Engineer: The target is a bacterial EndoU nuclease domain-containing protein from Lachnospiraceae.

Target sequence: MQAQDFSPEGAGMSSGDLNWDKVVSKKGETRIDHVNRHSTPNPQRTTHGVFNGNPQDIINQAWKNKGNVVPIDDGMGGKIYNIPYKNAGYESGSINAGAKMDYITIIVVDGTNDVIAAFPSFGDYVK

Starting nanobody sequence: QVQLVESGGGLVQPGRSLRLSCAASGYVSGIYTIAWYRQAPGKQRELVASIFADDTTRYADSVKGRFTISRDNGKNTVYLQMNSLKPEDTAVYYCNVNVKKYWGQGTQVTVSS

The two are predicted to dock like this:
């Protein structure tokens, strides 16, 4: 059992840095461009979290400190991590505006650290 | 409590298009992912397309290039534009919020000559 005690499931994956550099559009947009939409309010939506700080910095810090969070399978080769992060952001959407969000949700391609999406949340995805 | 209502299904010939709508109503905080699943008779329900809170989209390989998921900011409504429909797209299509948390009742899509 010592080999499994060295690195429980995904030690290299869970300890590595997130990959932000994957180009996702014809114009060279990256996942950073997408997460930066959560830098500004959007009250026209019912839910739109806004980071309390620099999105990439907060997301990277949450990932580094995710500990033993068990991810949720998204059904299409992605893994969803709901990571506790006190005062991660606030709700700017029309329902429950101003409410404190104490989670960072990070979605990665399964088996990699390639970011699919990330945003502040209430942490209420289904496990 | 979230109520999800799908619409736009129907019977069409191969090669034609349909546009499905999913309208969410009721008081709901925390809508982060909206997705379309489909289930053909005798098969398991499968994820077809999803859109995340940051508008990132993902698609099943079987529909890439033919289907487009989009969101209406002002109406809390998500659409699935389905082009170049094939008989194998025949299924009940379900709207889903937050990865299996909330489900609609489904809308039938039948592609047949």

Analyst: All structures and binding effects here are computed predictions, so experiments could show something different.

Engineer: Numbering each chain sequentially, the first mutant is R58W in CDR2. The binder's Arg58 forms a salt bridge with target Asp74, hydrogen-bonds to the Met76 backbone, and lies against Met76 and Ile116. What does tryptophan do?

Analyst: Predicted affinity decreases sharply, and the mutant has no reliable bound position. Tryptophan offers plenty of packing surface, but probably cannot make up for the lost charge pairing with target Asp74.

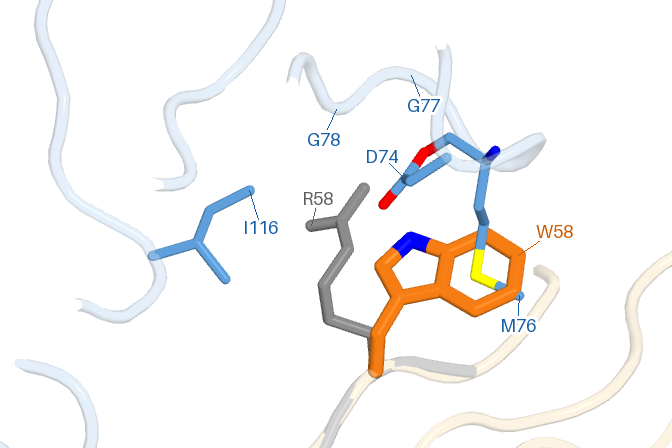
R58W overlaid on the parent's pose, with the old side chain gray, the new one orange, and target residues including Asp74, Met76 and Ile116 blue. In every panel, a dashed line is a polar contact in that particular model; only those that persist from model to model count as bonds in the text.

Engineer: R58Q puts a polar side chain beside target Asp74 and Met76. How does that compare with arginine?

Analyst: It comes out far behind in the prediction, again without a trustworthy pose. Glutamine can donate hydrogen bonds but is shorter and uncharged, which suggests that polarity alone is insufficient.

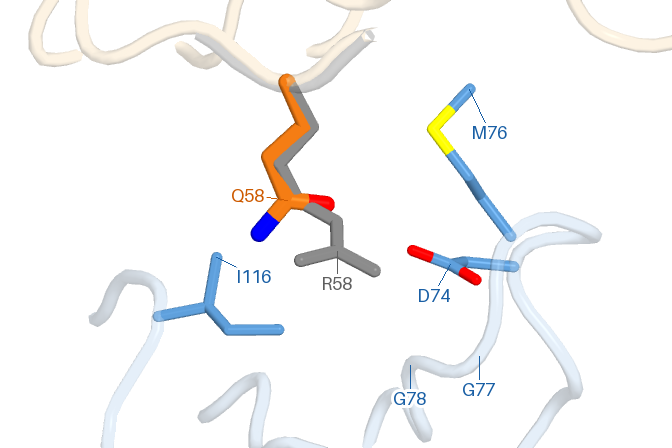
R58Q overlaid on the parent's pose, near target Asp74, Met76 and Ile116.

Engineer: Binder Thr56, also in CDR2, hydrogen-bonds to target His34 and the Ile116 backbone while resting against Ile116. What about T56H?

Analyst: The modelled interaction gets weaker. Histidine still touches target Ile116 and finds a hydrogen bond to Arg31, but threonine's bonds disappear. The larger ring seems unable to reproduce their geometry.

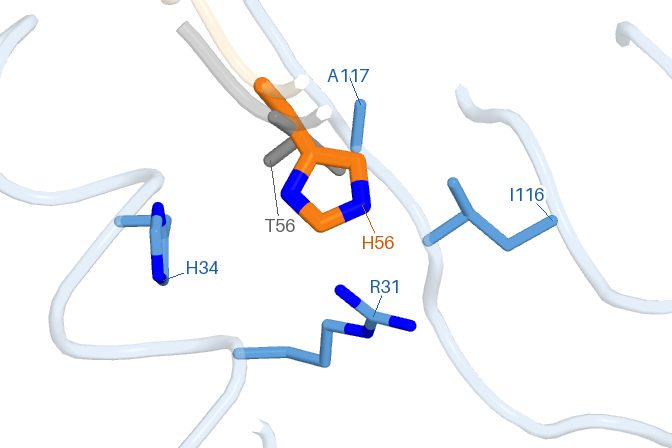
T56H with target Arg31, His34, Ile116 and Ala117.

Engineer: Next, T33F comes with F52A. In CDR1, Thr33 contacts and hydrogen-bonds to target Tyr125. In CDR2, Phe52 covers target Ile107, Ile116 and Ala117.

Analyst: This mutant is a poorer predicted binder. Its Phe33 reaches target Ile80 and Ile107 instead of Tyr125, while its Ala52 makes no lasting contact. The new ring may only partly replace the old one on this hydrophobic patch, though the mutations' effects cannot be separated.

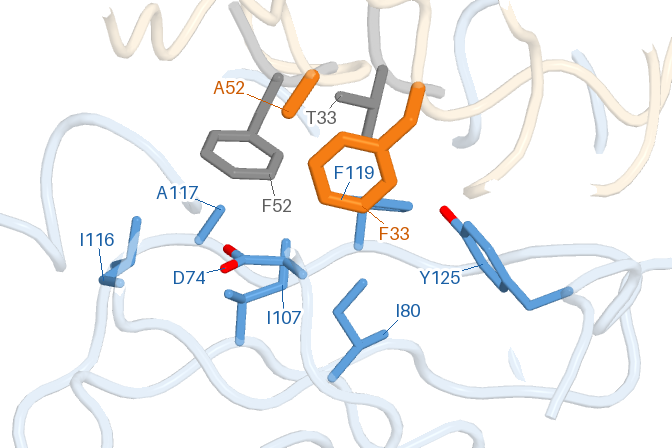
T33F and F52A with target residues including Ile80, Ile107, Ile116 and Tyr125.

Engineer: How about T56S with N98M? Thr56 bonds to target His34 and Ile116, and Asn98 in CDR3 leans on target Tyr125.

Analyst: The pair is predicted to be strongly deleterious, with no dependable complex to inspect. Serine keeps threonine's hydroxyl but lacks its methyl group, and methionine replaces a polar amide with a flexible nonpolar chain. Either change, or both, could be responsible.

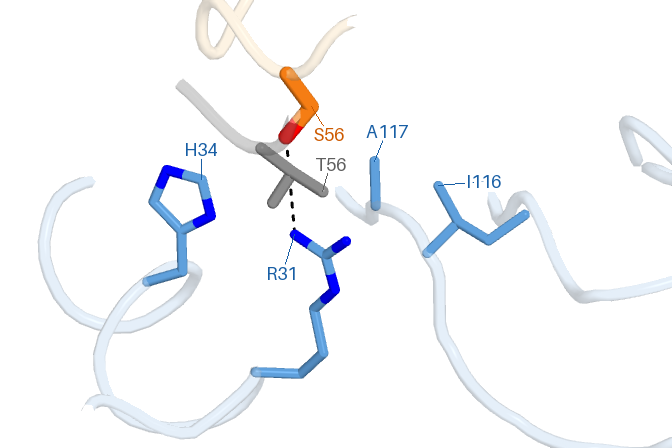
T56S with target Arg31, His34, Ile116 and Ala117.

Engineer: And T56W alone, replacing the hydroxyl that bonds to target His34 and Ile116 with a large ring?

Analyst: Predicted affinity decreases. Tryptophan touches target Ile116 without those hydrogen bonds. Binder Asp54 gains bonds to target His34 and His38, but binder Thr33, Phe52 and Ala53 each lose some packing. As with histidine, a bulky residue appears to fit this site poorly.

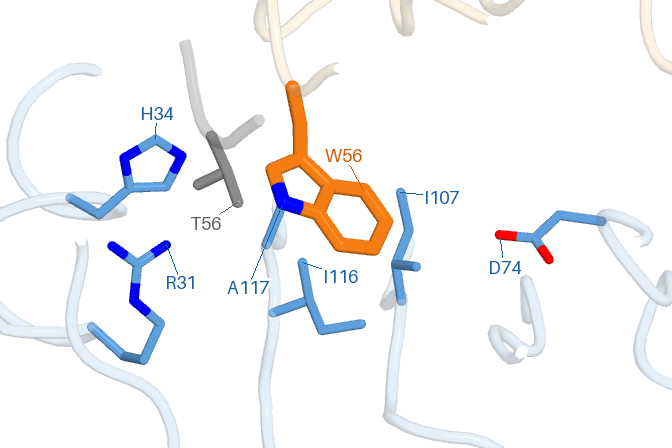
T56W with target residues including His34, Ile107 and Ile116.

Engineer: F52G removes the ring that sits over target Ile107, Ile116 and Ala117. What follows?

Analyst: The modelled interaction gets much weaker, and the binder cannot be placed with confidence. Glycine probably leaves the hydrophobic patch uncovered and may also loosen CDR2.

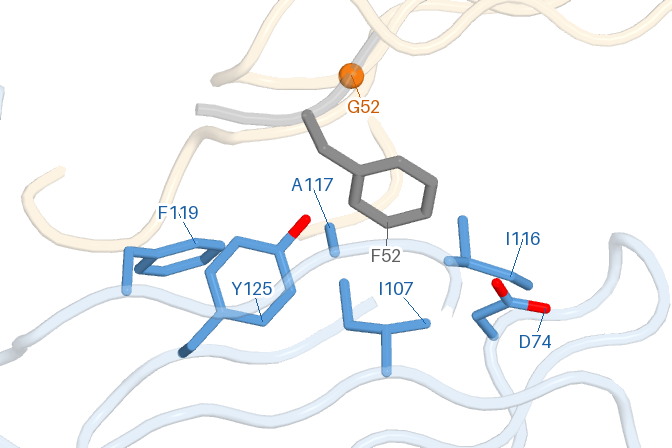
F52G with target residues including Ile107, Ile116, Ala117 and Phe119.

Engineer: R58L returns to the arginine that pairs with target Asp74 and lies along Met76 and Ile116. How does leucine fare?

Analyst: It is a far poorer predicted binder, with an uncertain pose. Leucine could in principle suit the nonpolar neighbours, but it cannot form a salt bridge or a side-chain hydrogen bond. Together with tryptophan and glutamine, it points to a need for arginine's combination of charge, reach and hydrogen bonding.

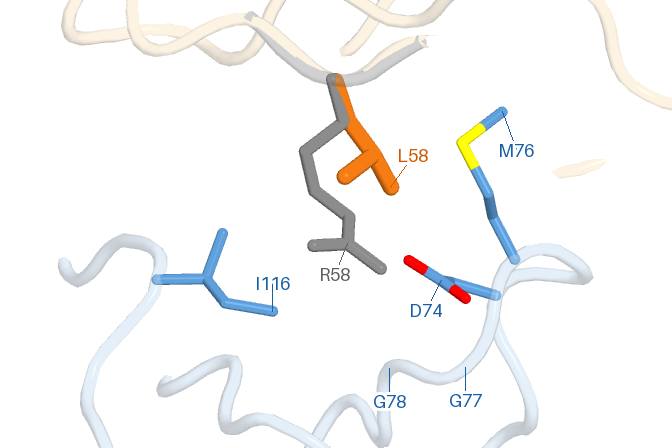
R58L overlaid on the parent's pose, near target Asp74, Met76 and Ile116.

Engineer: Next door in CDR2, Tyr59 only grazes target Met76. What does Y59M do?

Analyst: It is predicted to be neutral. Methionine makes similarly faint contact with target Met76, so there is probably little to gain or lose from this swap. The starting design remains the parent.

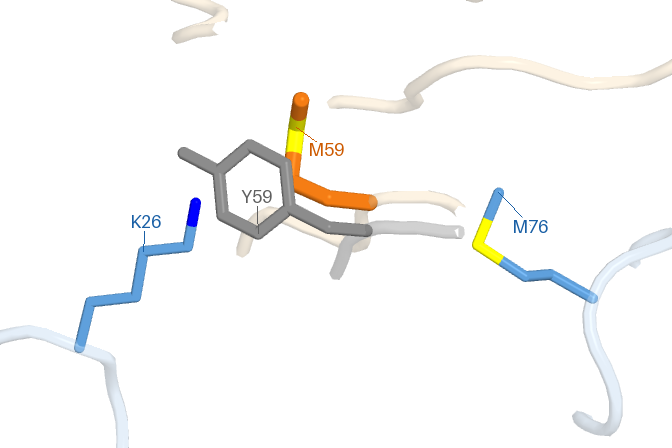
Y59M with target Lys26 and Met76.

Engineer: Now D54L with N98W. Binder Asp54 touches target Ala117 and uses its backbone to hydrogen-bond to target Arg37, while binder Asn98 meets target Tyr125.

Analyst: Predicted affinity decreases greatly, and no convincing bound arrangement emerges. Both mutations put larger hydrophobic groups in place of small polar ones, which might disturb the loops or crowd the interface. The blame cannot be assigned to either alone.

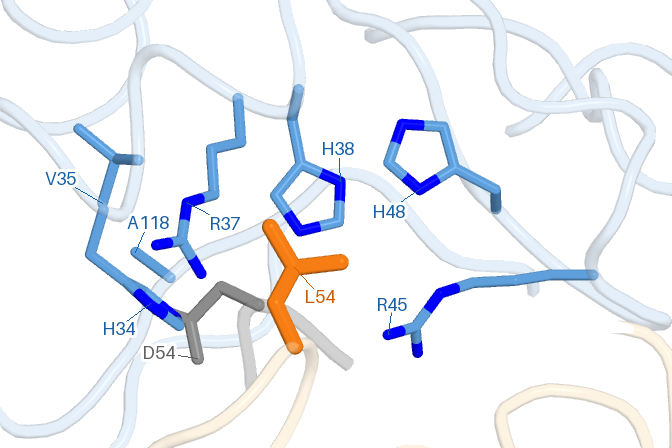
D54L with target residues including His34, Arg37, His38 and Arg45.

Engineer: Ser29 in CDR1 just brushes target Ile95, Asn96, Phe122 and Asp124. What happens with S29Y?

Analyst: The modelled interaction gets stronger, and this mutant becomes the parent. Tyrosine settles against target Asn96 and Phe122, plausibly filling space that serine leaves open. Other adjustments may contribute: binder Tyr32 trades its hydrogen bond to the target's Phe122 backbone for one to Glu91, and binder Phe52 gains contact with target Phe119.

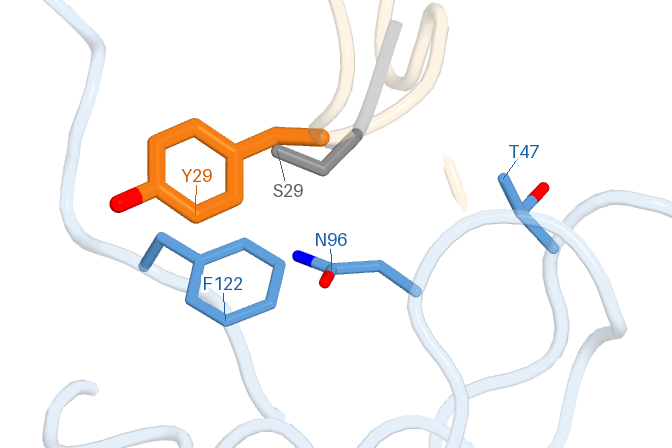
S29Y with target Thr47, Asn96 and Phe122.

Engineer: In this parent, Ile31 of CDR1 has only marginal contact with target Thr47. What is the effect of I31G?

Analyst: It comes out about level in the prediction, so the parent keeps Ile31. Glycine skims target Met101 and the stretch from Phe119 to Phe122, and some other contacts rearrange. The isoleucine side chain appears to contribute little.

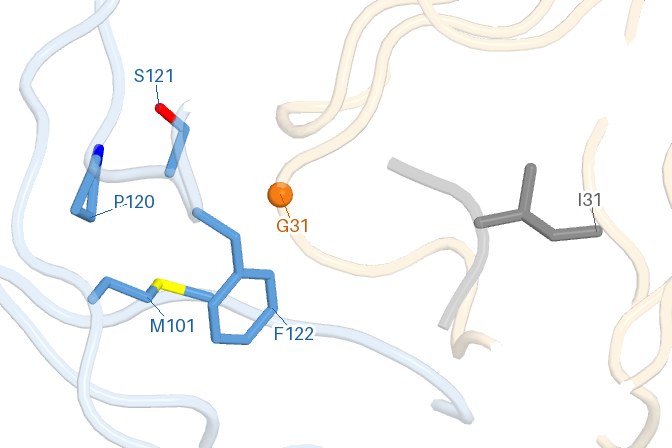
I31G, with the parent overlaid on the mutant's pose, near target Met101, Pro120, Ser121 and Phe122.

Engineer: Then Y29T with Y59W. Binder Tyr29 rests on target Asn96 and Phe122, and binder Tyr59 hardly reaches target Met76.

Analyst: Predicted affinity increases, and both mutations carry forward. Thr29 keeps contact with target Phe122, while Trp59 still only grazes target Met76. The pose shifts, bringing binder Val28 onto target Ile95 and binder Tyr32 onto target Ile80 and Phe119. That repacking may be the reason, since contacts at the mutated positions do not explain the gain. Neither mutation can take sole credit.

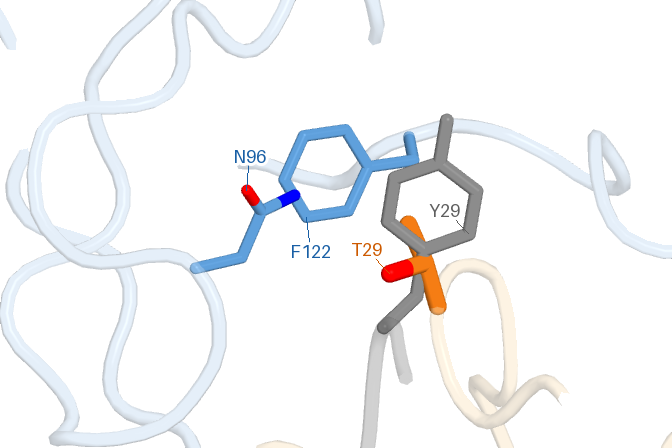
Y29T with target Asn96 and Phe122.

Engineer: What about T29Y with F52V? Binder Thr29 touches target Phe122, and binder Phe52 now lies against target Ile80, Ile107 and Phe119.

Analyst: The mutant comes out behind in the prediction. Tyr29 regains target Asn96, but Val52 reaches only target Ile107. Reduced coverage of the hydrophobic patch is a likely cause, although the change at position 29 may also matter.

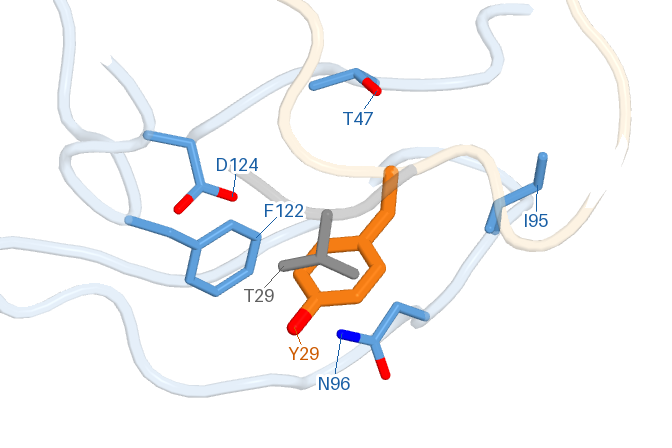
T29Y with target residues including Ile95, Asn96 and Phe122.

Engineer: F52M alone puts a flexible hydrophobic chain where the ring meets target Ile80, Ile107 and Phe119. How does it do?

Analyst: It is predicted to be highly deleterious. Methionine contacts target Ile107 and Ile116 but misses Ile80 and Phe119, and binder Val28 leaves target Ile95. Hydrophobicity alone seems insufficient, with the broad, flat ring probably spanning these strands better. The contacts do not explain why this loss exceeds that of the valine-containing mutant.

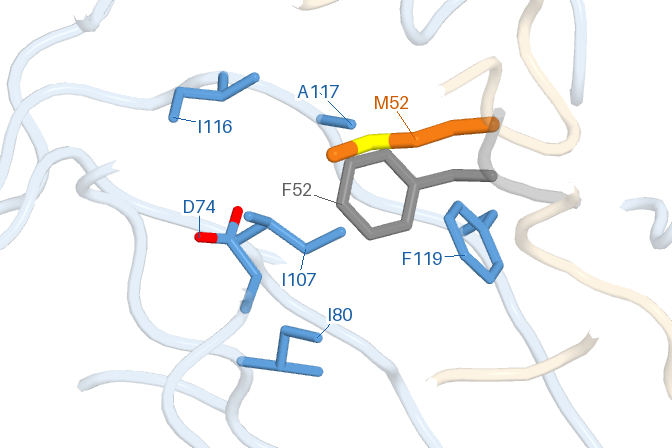
F52M with target residues including Ile80, Ile107, Ile116 and Phe119.

Engineer: Ala53 in CDR2 sits against target Phe119. What does A53R bring?

Analyst: This is a better predicted binder and becomes the parent. Arginine keeps the contact with target Phe119, lies along Thr47 and forms a salt bridge with Glu91, while its backbone hydrogen-bonds to Thr47. Binder Arg71 also gains hydrogen bonds to target Thr46 and Thr47. The long side chain likely suits the site because its nonpolar stem can pack while its charged tip reaches the acid.

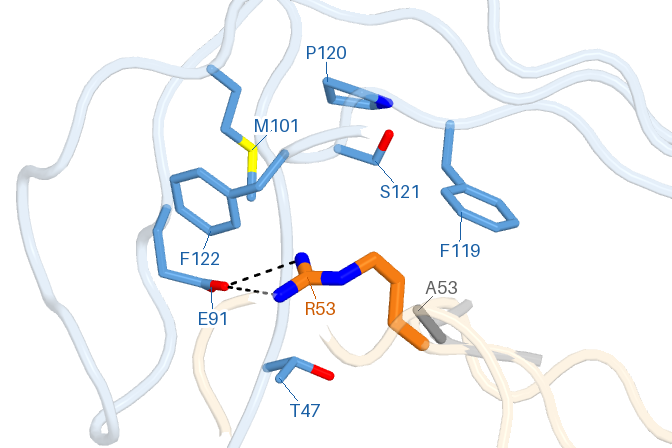
A53R with target residues including Thr47, Glu91 and Phe119.

Engineer: Tyr27 in CDR1 rests against target Tyr125. What happens when Y27F removes its hydroxyl?

Analyst: The modelled interaction gets far weaker, with no reliable pose, so Tyr27 stays. The parent's contacts do not explain this, since phenylalanine should allow similar packing. The hydroxyl might help hold CDR1 in shape, but that is conjecture.

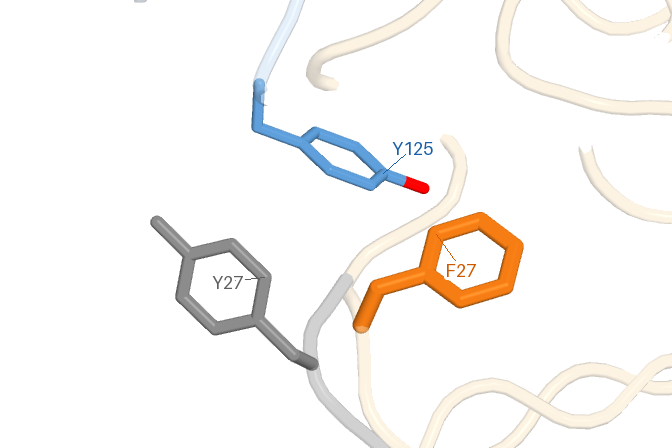
Y27F overlaid on the parent's pose, beside target Tyr125.

Engineer: Which design is best overall?

Analyst: The one carrying S29T, A53R and Y59W relative to the start. It is a far better predicted binder than the starting nanobody, and its interface is modelled with confidence.

Final sequence: QVQLVESGGGLVQPGRSLRLSCAASGYVTGIYTIAWYRQAPGKQRELVASIFRDDTTRWADSVKGRFTISRDNGKNTVYLQMNSLKPEDTAVYYCNVNVKKYWGQGTQVTVSS

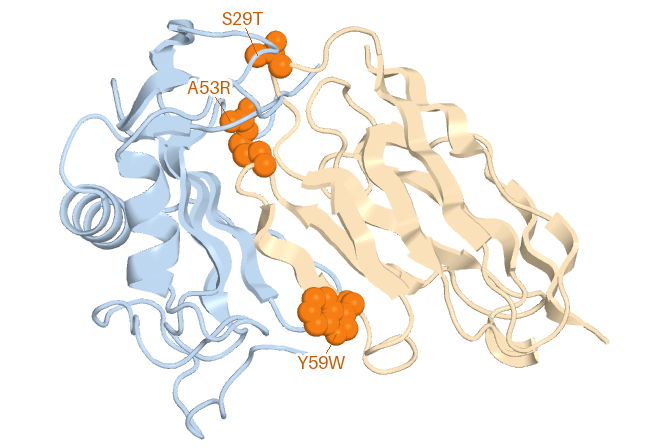
The whole final complex, with the target pale blue, the binder pale orange, and the side chains changed by S29T, A53R and Y59W as orange spheres.

Engineer: So what does this target want from a binder?

Analyst: The predictions favor a CDR2 that combines an aromatic anchor with well-placed charges. Binder Phe52 covers target Ile80, Ile107 and Phe119. Arginines at 53 and 58 pair with target Glu91 and Asp74, respectively, while packing against nearby side chains. At 56, a compact threonine that hydrogen-bonds to target His34 is preferred to larger rings.

In CDR1, they favor tyrosine at 27 against target Tyr125, and a residue at 29 that reaches target Asn96 and Phe122, whether tyrosine or threonine accompanied by Trp59. Binder positions 31 and 59 appear more tolerant.

The predictions argue against replacing the ring at 52 with smaller or flexible side chains, removing the charge at 58, adding bulk at 56, or dropping the hydroxyl at 27. They also lean toward keeping the binder's small, polar Asp54 and Asn98, though that evidence comes only from paired mutations.